# Fitting a minibinder to RatA

How does a small protein cover exposed leucines while also accommodating the charged and polar groups beside them? That is the problem posed by this site on RatA, the ribosome-associated toxin of the bacterial RatAB toxin-antitoxin module. A leucine-rich helix lies next to a strand, with lysines on neighbouring loops.

The target sequence: MTEIHRSAQVPYGAAQMYALVTDVASYPQFLPWCDNVEVLQESDAEVQARVSLAVGKLHQHFTTRNRLQPYDSVVMELVEGPFKHLTGFWKFQPLDAGCHVSLDMRFEFKNTLTRLALGGPFNKFANTLMDAFIQRAHDMYG

The starting binder, 92 residues long: SKEEQIEKIFEYFIKKGEELKKKYNTKEVKDNVQQYKILLSNLADKLERRLKDVTVEEAEKMFSEFFSRFKKAVETGNYKEFEKYVEELKKQ

In silico complex, binder last:
């Protein structure tokens, strides 16, 4: 089980940061390892999406269900993919000037062969997510 | 060029993996062939970064051995020896 925790204070509001994280269709525009996102279902409370990642010359996809608490939090759960477990938790806490954004992520690959193939690339993707969203916020709101 | 020849050998062994997927048409084999393809791509990238240290014949031998060991794992349903082989390759 791999656990990743990242947090940052940004000069943008909780609603602004929440909007970036929940706009999954835009991910290929600013996550260089993300080739495509297909939105399968979408409502005010939930987004189900198939995310396609570039791994060298090949692609690997997985499907998540994102449960939404507007402007407050996003809980990401695995629907289908190369994992035994995958969960993520985004939290957006308002501050006097901006907000505190945190990401908690936990994952375990299905088996050893999968970990050997995907472990490096996916750990890199997961560890760089927060930085990519902060940069996107600067580009969009700065 | 040597790089183009290695790329063609890589593509050949990608196709060999696809043949196994069709032959053994199960979720387990489909998933494992996807991982084999990614691992084979990593090997190809490693060889392309070391072109002056490796001949085309040596590269072909490495790809062929990689596939042969994966094929045996699929045929036996036991991936432990292939996993150990991959772990050793990653250390080099």
């Amino acid at each position: 089980m791999t656990e990743i925790h990242r947090s940052a204070q940004v000069p943008y509001g909780a609603a602004q940061m929440y909007a970036l994280v929940t706009d999954v269709a835009s991910y290929p525009q600013f996550l260089p390892w993300c080739d495509n996102v297909e939105v399968l279902q979408e409502s005010d409370a939930e987004v189900q999406a198939r995310v396609s990642l570039a791994v060298g010359k090949l692609h690997q996809h997985f499907t998540t269900r994102n449960r939404l608490q507007p402007y407050d939090s996003v809980v990401m759960e695995l629907v289908e993919g190369p994992f035994k477990h995958l969960t993520g938790f985004w939290k957006f806490q308002p501050l006097d000037a901006g907000c505190h954004v945190s990401l908690d992520m936990r994952f375990e690959f299905k088996n050893t062969l999968t970990r050997l193939a995907l472990g490096g690339p996916f750990n890199k993707f997961a560890n760089t997510l927060m930085d990519a969203f902060i940069q996107r916020a600067h580009d969009m709101y700065g | 060029s040597k790089e183009e020849q290695i790329e063609k050998i890589f593509e050949y062994f990608i196709k060999k993996g696809e043949e196994l997927k069709k032959k053994y048409n199960t979720k387990e084999v489909k998933d494992n062939v996807q991982q084999y393809k990614i691992l084979l791509s990593n090997l190809a990238d490693k060889l392309e970064r070391r072109l002056k240290d490796v001949t085309v014949e040596e590269a072909e031998k490495m790809f062929s051995e990689f596939f042969s060991r994966f094929k045996k794992a699929v045929e036996t349903g036991n991936y432990k020896e292939f996993e150990k082989y991959v772990e050793e390759l990653k250390k080099q």

All structures and outcomes here are computed predictions, not measurements. Each candidate is made from the best design so far. Edits always refer to the binder, and target residues are identified as such.

## The central helix and its flanks

Q: Binder Gln35, on helix 2, rests against target Leu113, Thr114 and Ala117. Binder Ser41 grazes target Lys57, and binder Met62 has no lasting contact. How would you characterise the binding outcome of p.Gln35Ala + p.Ser41Ala + p.Met62Lys?

A: Predicted binding improves, and all three edits are carried forward. Ala35 touches target Leu113, Ala41 grazes target Leu58, and Lys62 stays off the interface. Binder Asn32 and Gln34 gain hydrogen bonds to target Asn111 and Gln60, respectively. A smaller residue at 35 may let the helix settle, although no edit is tested alone.

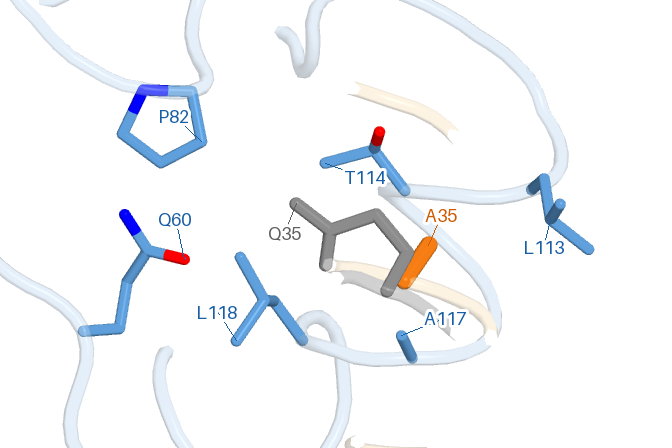
The p.Gln35Ala edit, old side chain gray and new orange, with target residues including Leu113, Thr114 and Ala117 in blue. Each close-up shows one of several predicted models, with close polar atoms joined by dashes; the discussion ignores those that don't recur across predictions.

Q: Binder Glu7 forms a salt bridge with target Lys57, while binder Ala35 and Val86 touch target Leu113 and Leu116, respectively. Would you expect p.Glu7Ala + p.Ala35Gln + p.Val86Ala to help engagement?

A: No, it should hinder engagement greatly. No reliable bound arrangement emerges, so new contacts cannot be described. Removing a charge, restoring the longer glutamine and shrinking a hydrophobic side chain could each contribute.

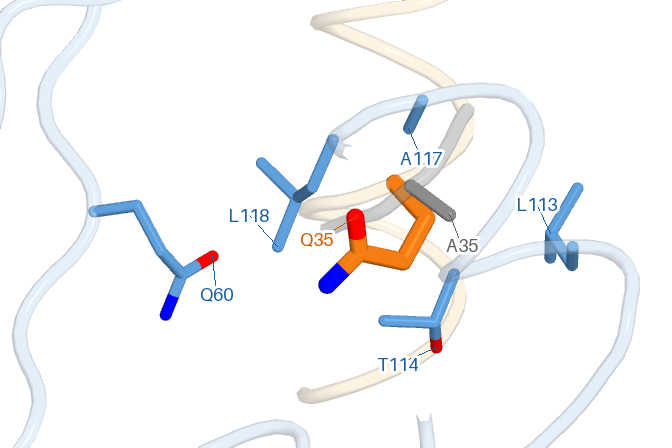
The p.Ala35Gln edit with target Gln60, Leu113, Thr114 and Ala117.

Q: Binder Phe10 lies against target Lys57, and binder Glu87 against target Leu116. Will the target be bound less tightly after p.Phe10Ile + p.Glu87Asn?

A: Yes, less tightly, by prediction. Ile10 has no lasting contact, Asn87 only brushes target Leu116, and binder Phe70 loses its contact with target Leu113. Both replacements probably lack the reach of the originals.

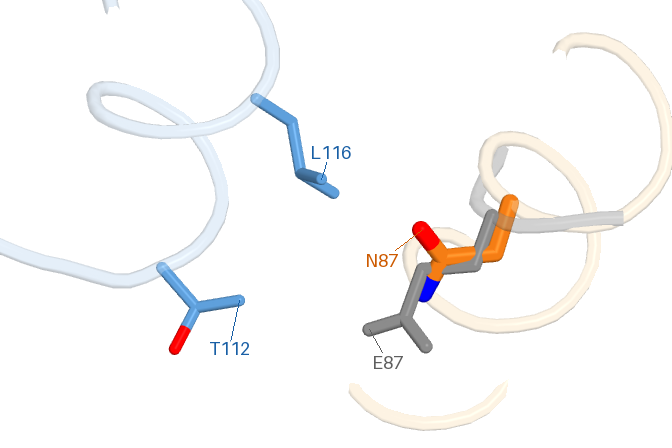
The p.Glu87Asn edit with target Thr112 and Leu116.

Q: On helix 4, binder Glu83 touches target Thr112. Binder Lys90 lies against target Leu116 and hydrogen-bonds to its backbone. Is p.Glu83Leu + p.Lys90Tyr an upgrade over the best design so far?

A: No, it is a predicted downgrade. Leu83 touches target Thr112 and Leu113, but Tyr90 and binder Phe70 make no steady contact. The added hydrophobic packing apparently fails to repay losses that include the lysine's hydrogen bond.

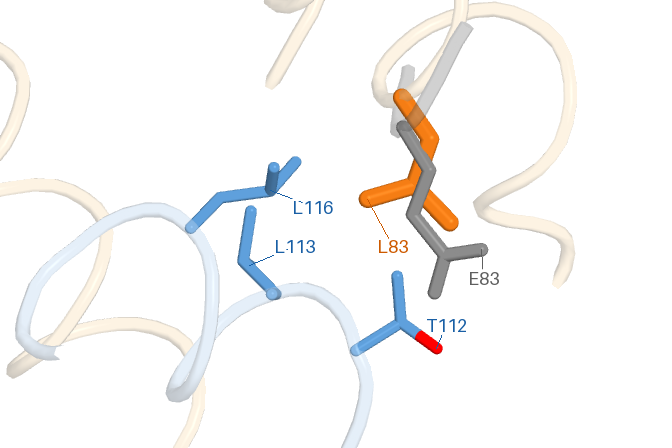
The p.Glu83Leu edit with target Thr112, Leu113 and Leu116.

## The hydrophobic patch and its polar rim

Q: Binder Ala35 touches target Leu113, and binder Ile38 sits against target Ala117 and Leu118. Does the design bind better with p.Ala35Ser + p.Ile38Met?

A: No, modelled binding is worse. Ser35 adds a hydrogen bond to target Thr114, while Met38 trades target Ala117 for Val55, Leu58 and Gln60. Binder Asp31 and Phe70 lose packing contacts. Stripping water from a hydroxyl and immobilising a flexible methionine may cost more than the new contacts return.

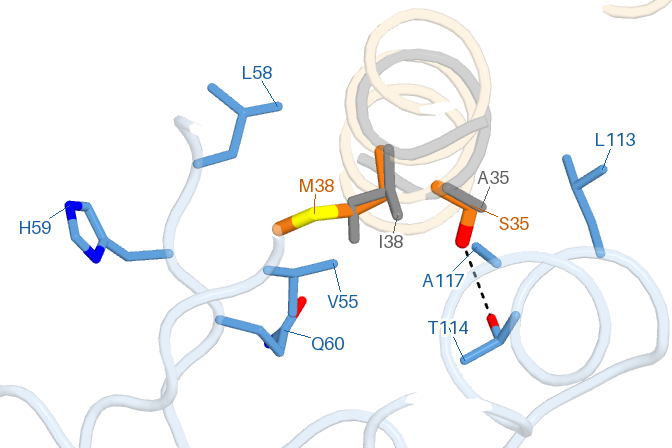
The p.Ala35Ser + p.Ile38Met edits with target Val55, Leu58, Gln60, Leu113 and Thr114.

Q: Binder Leu39, Phe70 and Phe82 all meet target Leu113, and Leu39 also reaches target Ala117. Would swapping in the p.Leu39Ile + p.Phe70Tyr + p.Phe82Tyr candidate improve our hit?

A: No, the prediction is a large setback. Ile39 keeps only target Ala117, and Tyr70 loses contact. Tyr82 still meets target Leu113, joined by binder Tyr79. Altered branching and added hydroxyls plausibly spoil the oily enclosure around that leucine.

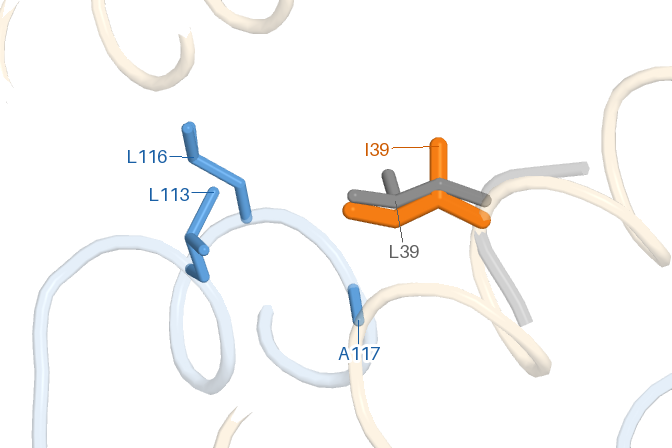
The p.Leu39Ile edit with target Leu113, Leu116 and Ala117.

Q: Binder Gln34 hydrogen-bonds to target Gln60 and the backbone of target His59, while binder Phe70 touches target Leu113. How would you characterise p.Gln34Phe + p.Phe70Tyr?

A: Predicted binding is severely impaired. Phe34 lies across target Leu58, His59 and Gln60, but its ring cannot replace the amide's hydrogen bonds. Tyr70 again loses contact, so either edit could be responsible.

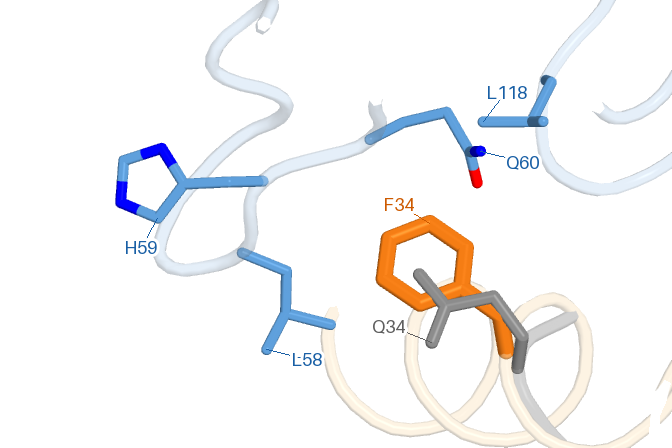
The p.Gln34Phe edit with target Leu58, His59 and Gln60.

Q: Binder Asp31 pairs with target Lys110. Binder Asn32 hydrogen-bonds to target Asn111 and touches target Leu113, and binder Val86 meets target Leu116. Would you expect p.Asp31Glu + p.Asn32Phe + p.Val86Leu to help?

A: No, it is expected to hinder engagement badly. Glu31 keeps the salt bridge, but Phe32 packs without the hydrogen bond. Leu86 still meets target Leu116, while binder Phe70, Glu87 and Lys90 lose packing. The extra bulk may push neighbours out of place.

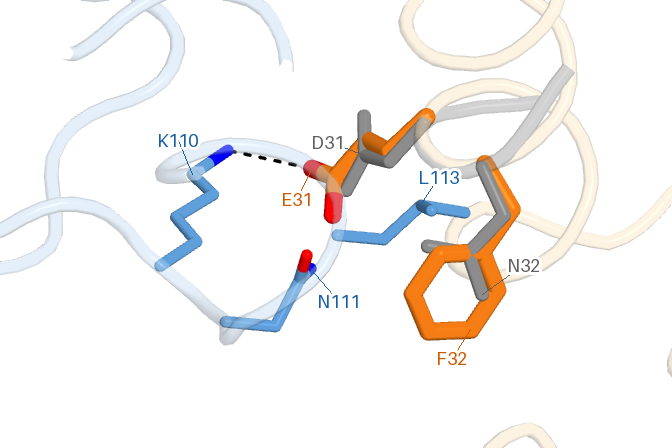
The p.Asp31Glu + p.Asn32Phe edits with target Lys110, Asn111 and Leu113.

## Behind and within the contact face

Q: Binder Phe13, on helix 1, and Leu51, on helix 2, have no lasting target contact. Will the target be bound less tightly after p.Phe13Tyr + p.Leu51Ala?

A: No, it is predicted to be bound more tightly, and both edits are kept. Neither new residue steadily touches the target, and binder Phe70 even loses target Leu113. The contacts do not explain this gain.

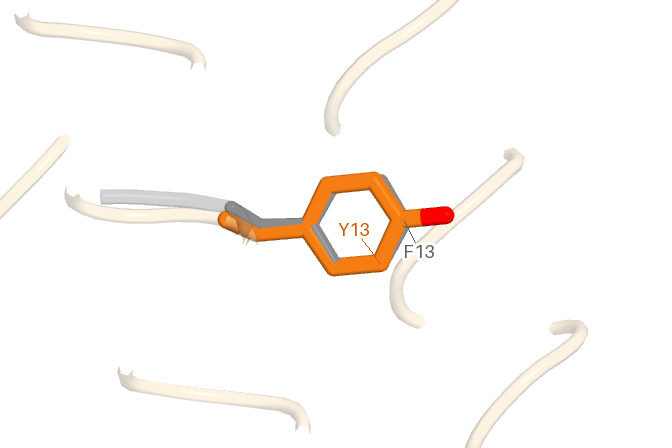
The p.Phe13Tyr edit, with no target residue near enough to draw.

Q: Binder Leu39 spans target Leu113 and Ala117, and binder Val86 touches target Leu116. Is p.Leu39Val + p.Val86Ile an upgrade?

A: No, it is a steep computed downgrade. Ile86 retains its partner, but Val39 reaches only target Ala117. Like isoleucine earlier, valine branches next to the backbone and misses target Leu113. This suggests that leucine's shape matters at 39, though extra bulk at 86 may also hurt.

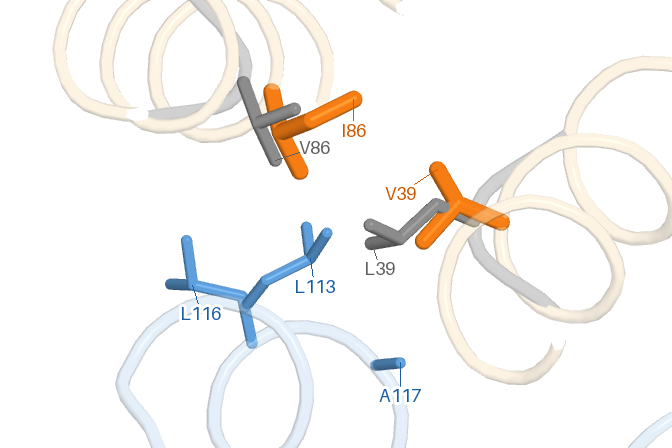
The p.Leu39Val + p.Val86Ile edits with target Leu113, Leu116 and Ala117.

## Around the target's lysines

Q: Binder Glu7 pairs with target Lys57, and binder Lys37 skims target Leu58. Does the design bind better with p.Glu7Asp + p.Lys37Arg?

A: No, predicted binding is worse. Both contacts survive, but binder Gln34 loses its backbone hydrogen bond to target His59, and binder Lys90 its packing against target Leu116. Perhaps the shorter acid keeps its salt bridge only by shifting the whole binder.

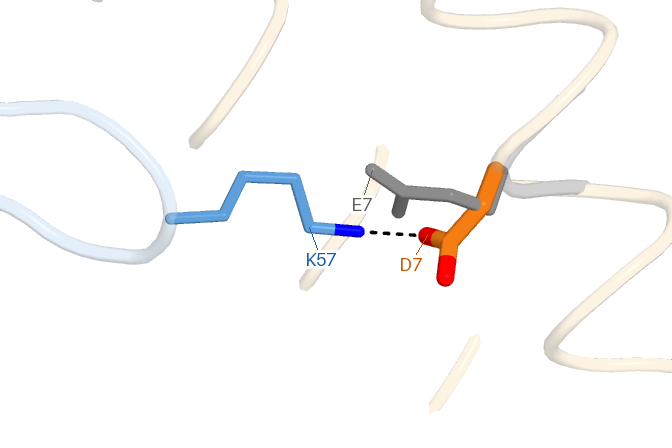
The p.Glu7Asp edit with target Lys57, the old binder overlaid on the new pose.

Q: Binder Ala35 touches target Leu113, and binder Glu48 lightly contacts target Lys57. Would switching to p.Ala35Glu + p.Glu48Lys improve our hit?

A: No, a major setback is predicted. Glu35 hydrogen-bonds to target Gln60 and Thr114, but binder Asn32 and Gln34 lose their bonds to target Asn111 and Gln60. Lys48 puts positive charge beside target Lys57, which parts from binder Phe10. Crowding at 35 and repulsion at 48 are both plausible causes.

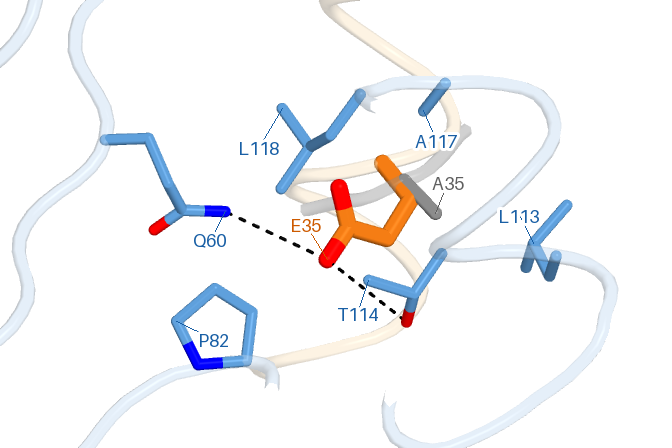
The p.Ala35Glu edit with target Gln60, Leu113, Thr114 and Ala117.

Q: Binder Lys27 sits near the similarly charged target Lys110, while binder Lys80 has no lasting contact. How would you characterise p.Lys27Pro + p.Lys80Thr?

A: Computed binding improves, and both edits are carried forward. Neither new residue steadily contacts the target, but binder Phe70 regains target Leu113. Relief of charge repulsion is a likely contributor, although proline's rigidity or the threonine could also matter.

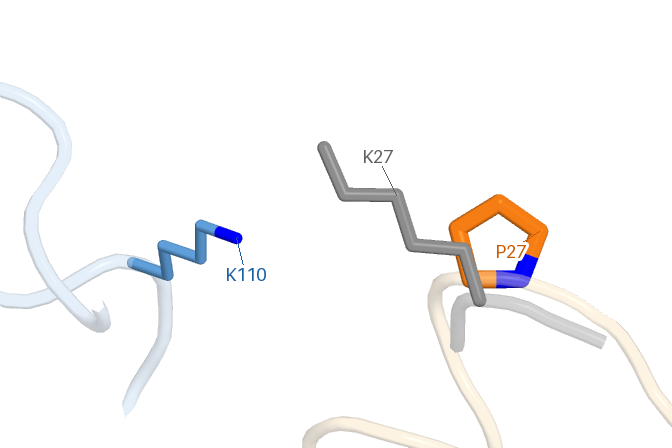
The p.Lys27Pro edit with target Lys110.

Q: Binder Asp31 forms a salt bridge with target Lys110, and binder Phe70 touches target Leu113. Would you expect p.Asp31Met + p.Phe70Ile to help engagement?

A: No, it is expected to hinder it sharply. Met31 lies against target Lys110 without balancing its charge, and Ile70 only grazes target Leu113. The lost charge pair and the shorter reach may both count.

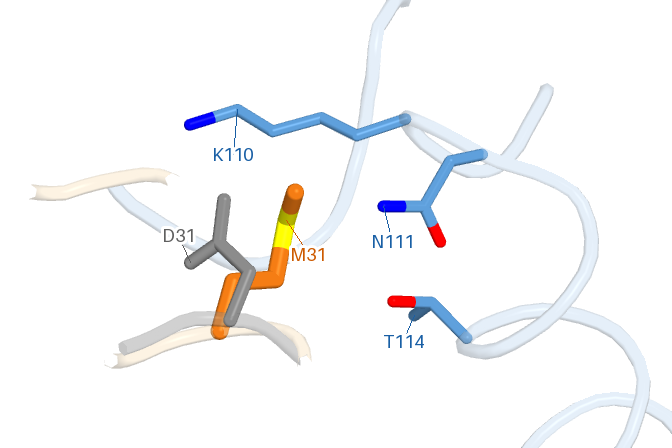
The p.Asp31Met edit with target Lys110, Asn111 and Thr114.

## Between strand and helix

Q: Binder Lys37 skims target Leu58, binder Phe70 meets target Leu113, and binder Glu83 touches target Thr112 and Leu116. Will the target be bound less tightly after p.Lys37Met + p.Phe70Val + p.Glu83Leu?

A: Yes, far less tightly in the model. Met37 still only skims its partner, Val70 loses contact, and Leu83 trades target Leu116 for Leu113. Binder Leu39 loses target Leu113, and binder Gln34 its bond to target Gln60. The packing around the target helix seems to rearrange unfavourably.

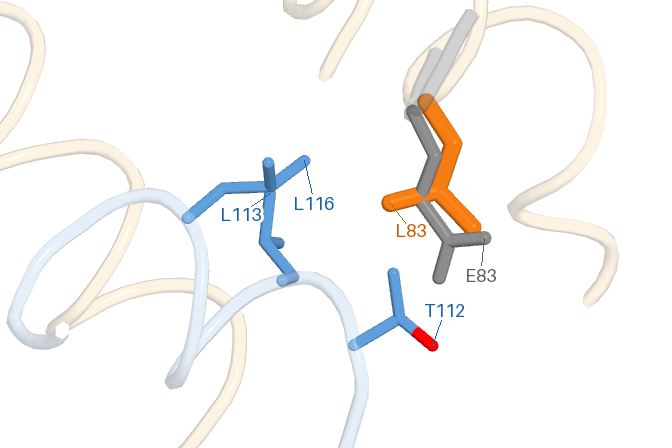
The p.Glu83Leu edit with target Thr112, Leu113 and Leu116.

Q: Binder Asn32 hydrogen-bonds to target Asn111, and binder Gln34 to target His59 and Gln60. Binder Asp45 has no lasting contact. Would adopting p.Asn32Gln + p.Gln34Thr + p.Asp45Trp improve our hit?

A: No, it is a large predicted setback. Those hydrogen bonds vanish: Gln32 only rests against target Leu113, and Thr34 brushes target Gln60. Trp45 finds no steady partner. Polarity alone seems insufficient at 32 and 34, presumably because hydrogen bonds also need suitable reach and direction.

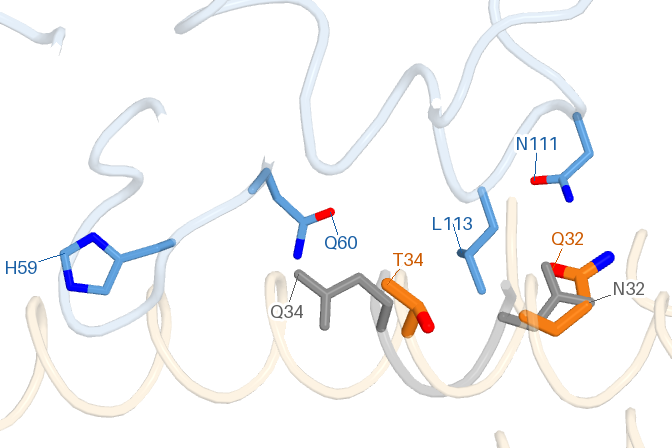
The p.Asn32Gln + p.Gln34Thr edits with target His59, Gln60, Asn111 and Leu113.

## The whole interface

The best design overall carries p.Phe13Tyr + p.Lys27Pro + p.Gln35Ala + p.Ser41Ala + p.Leu51Ala + p.Met62Lys + p.Lys80Thr. It is predicted to bind far better than the start, with a confidently modelled interface.

Its sequence: SKEEQIEKIFEYYIKKGEELKKKYNTPEVKDNVQAYKILLANLADKLERRAKDVTVEEAEKKFSEFFSRFKKAVETGNYTEFEKYVEELKKQ

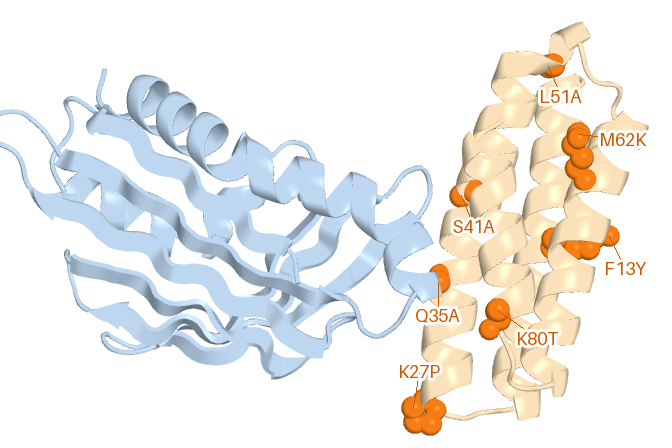
The final complex, target pale blue and binder pale orange, with side chains that differ from the start as orange spheres.

What does this target want from a binder? Because the edits come in groups, preferences at single positions are inferences. The predictions favour a shaped hydrophobic cover for target Leu113, Leu116 and Ala117, built from a small Ala35, aliphatic Ile38, Leu39 and Val86, and aromatic Phe70 and Phe82 on the binder. Every candidate replacing Phe70 fares worse, although its direct contact can lapse in an improved design.

Around that core, they favour hydrogen bonds from binder Asn32 to target Asn111, binder Gln34 to target His59 and Gln60, and binder Lys90 to the backbone of target Leu116, with binder Glu83 and Glu87 lying alongside. They also favour acids facing the lysines: binder Asp31 for target Lys110, and binder Glu7 and Glu48, with Phe10 beside them, for target Lys57.

The predictions argue against positive charge near those lysines, larger or polar residues at binder position 35, and swaps that preserve a contact residue's chemistry while changing its reach or branching.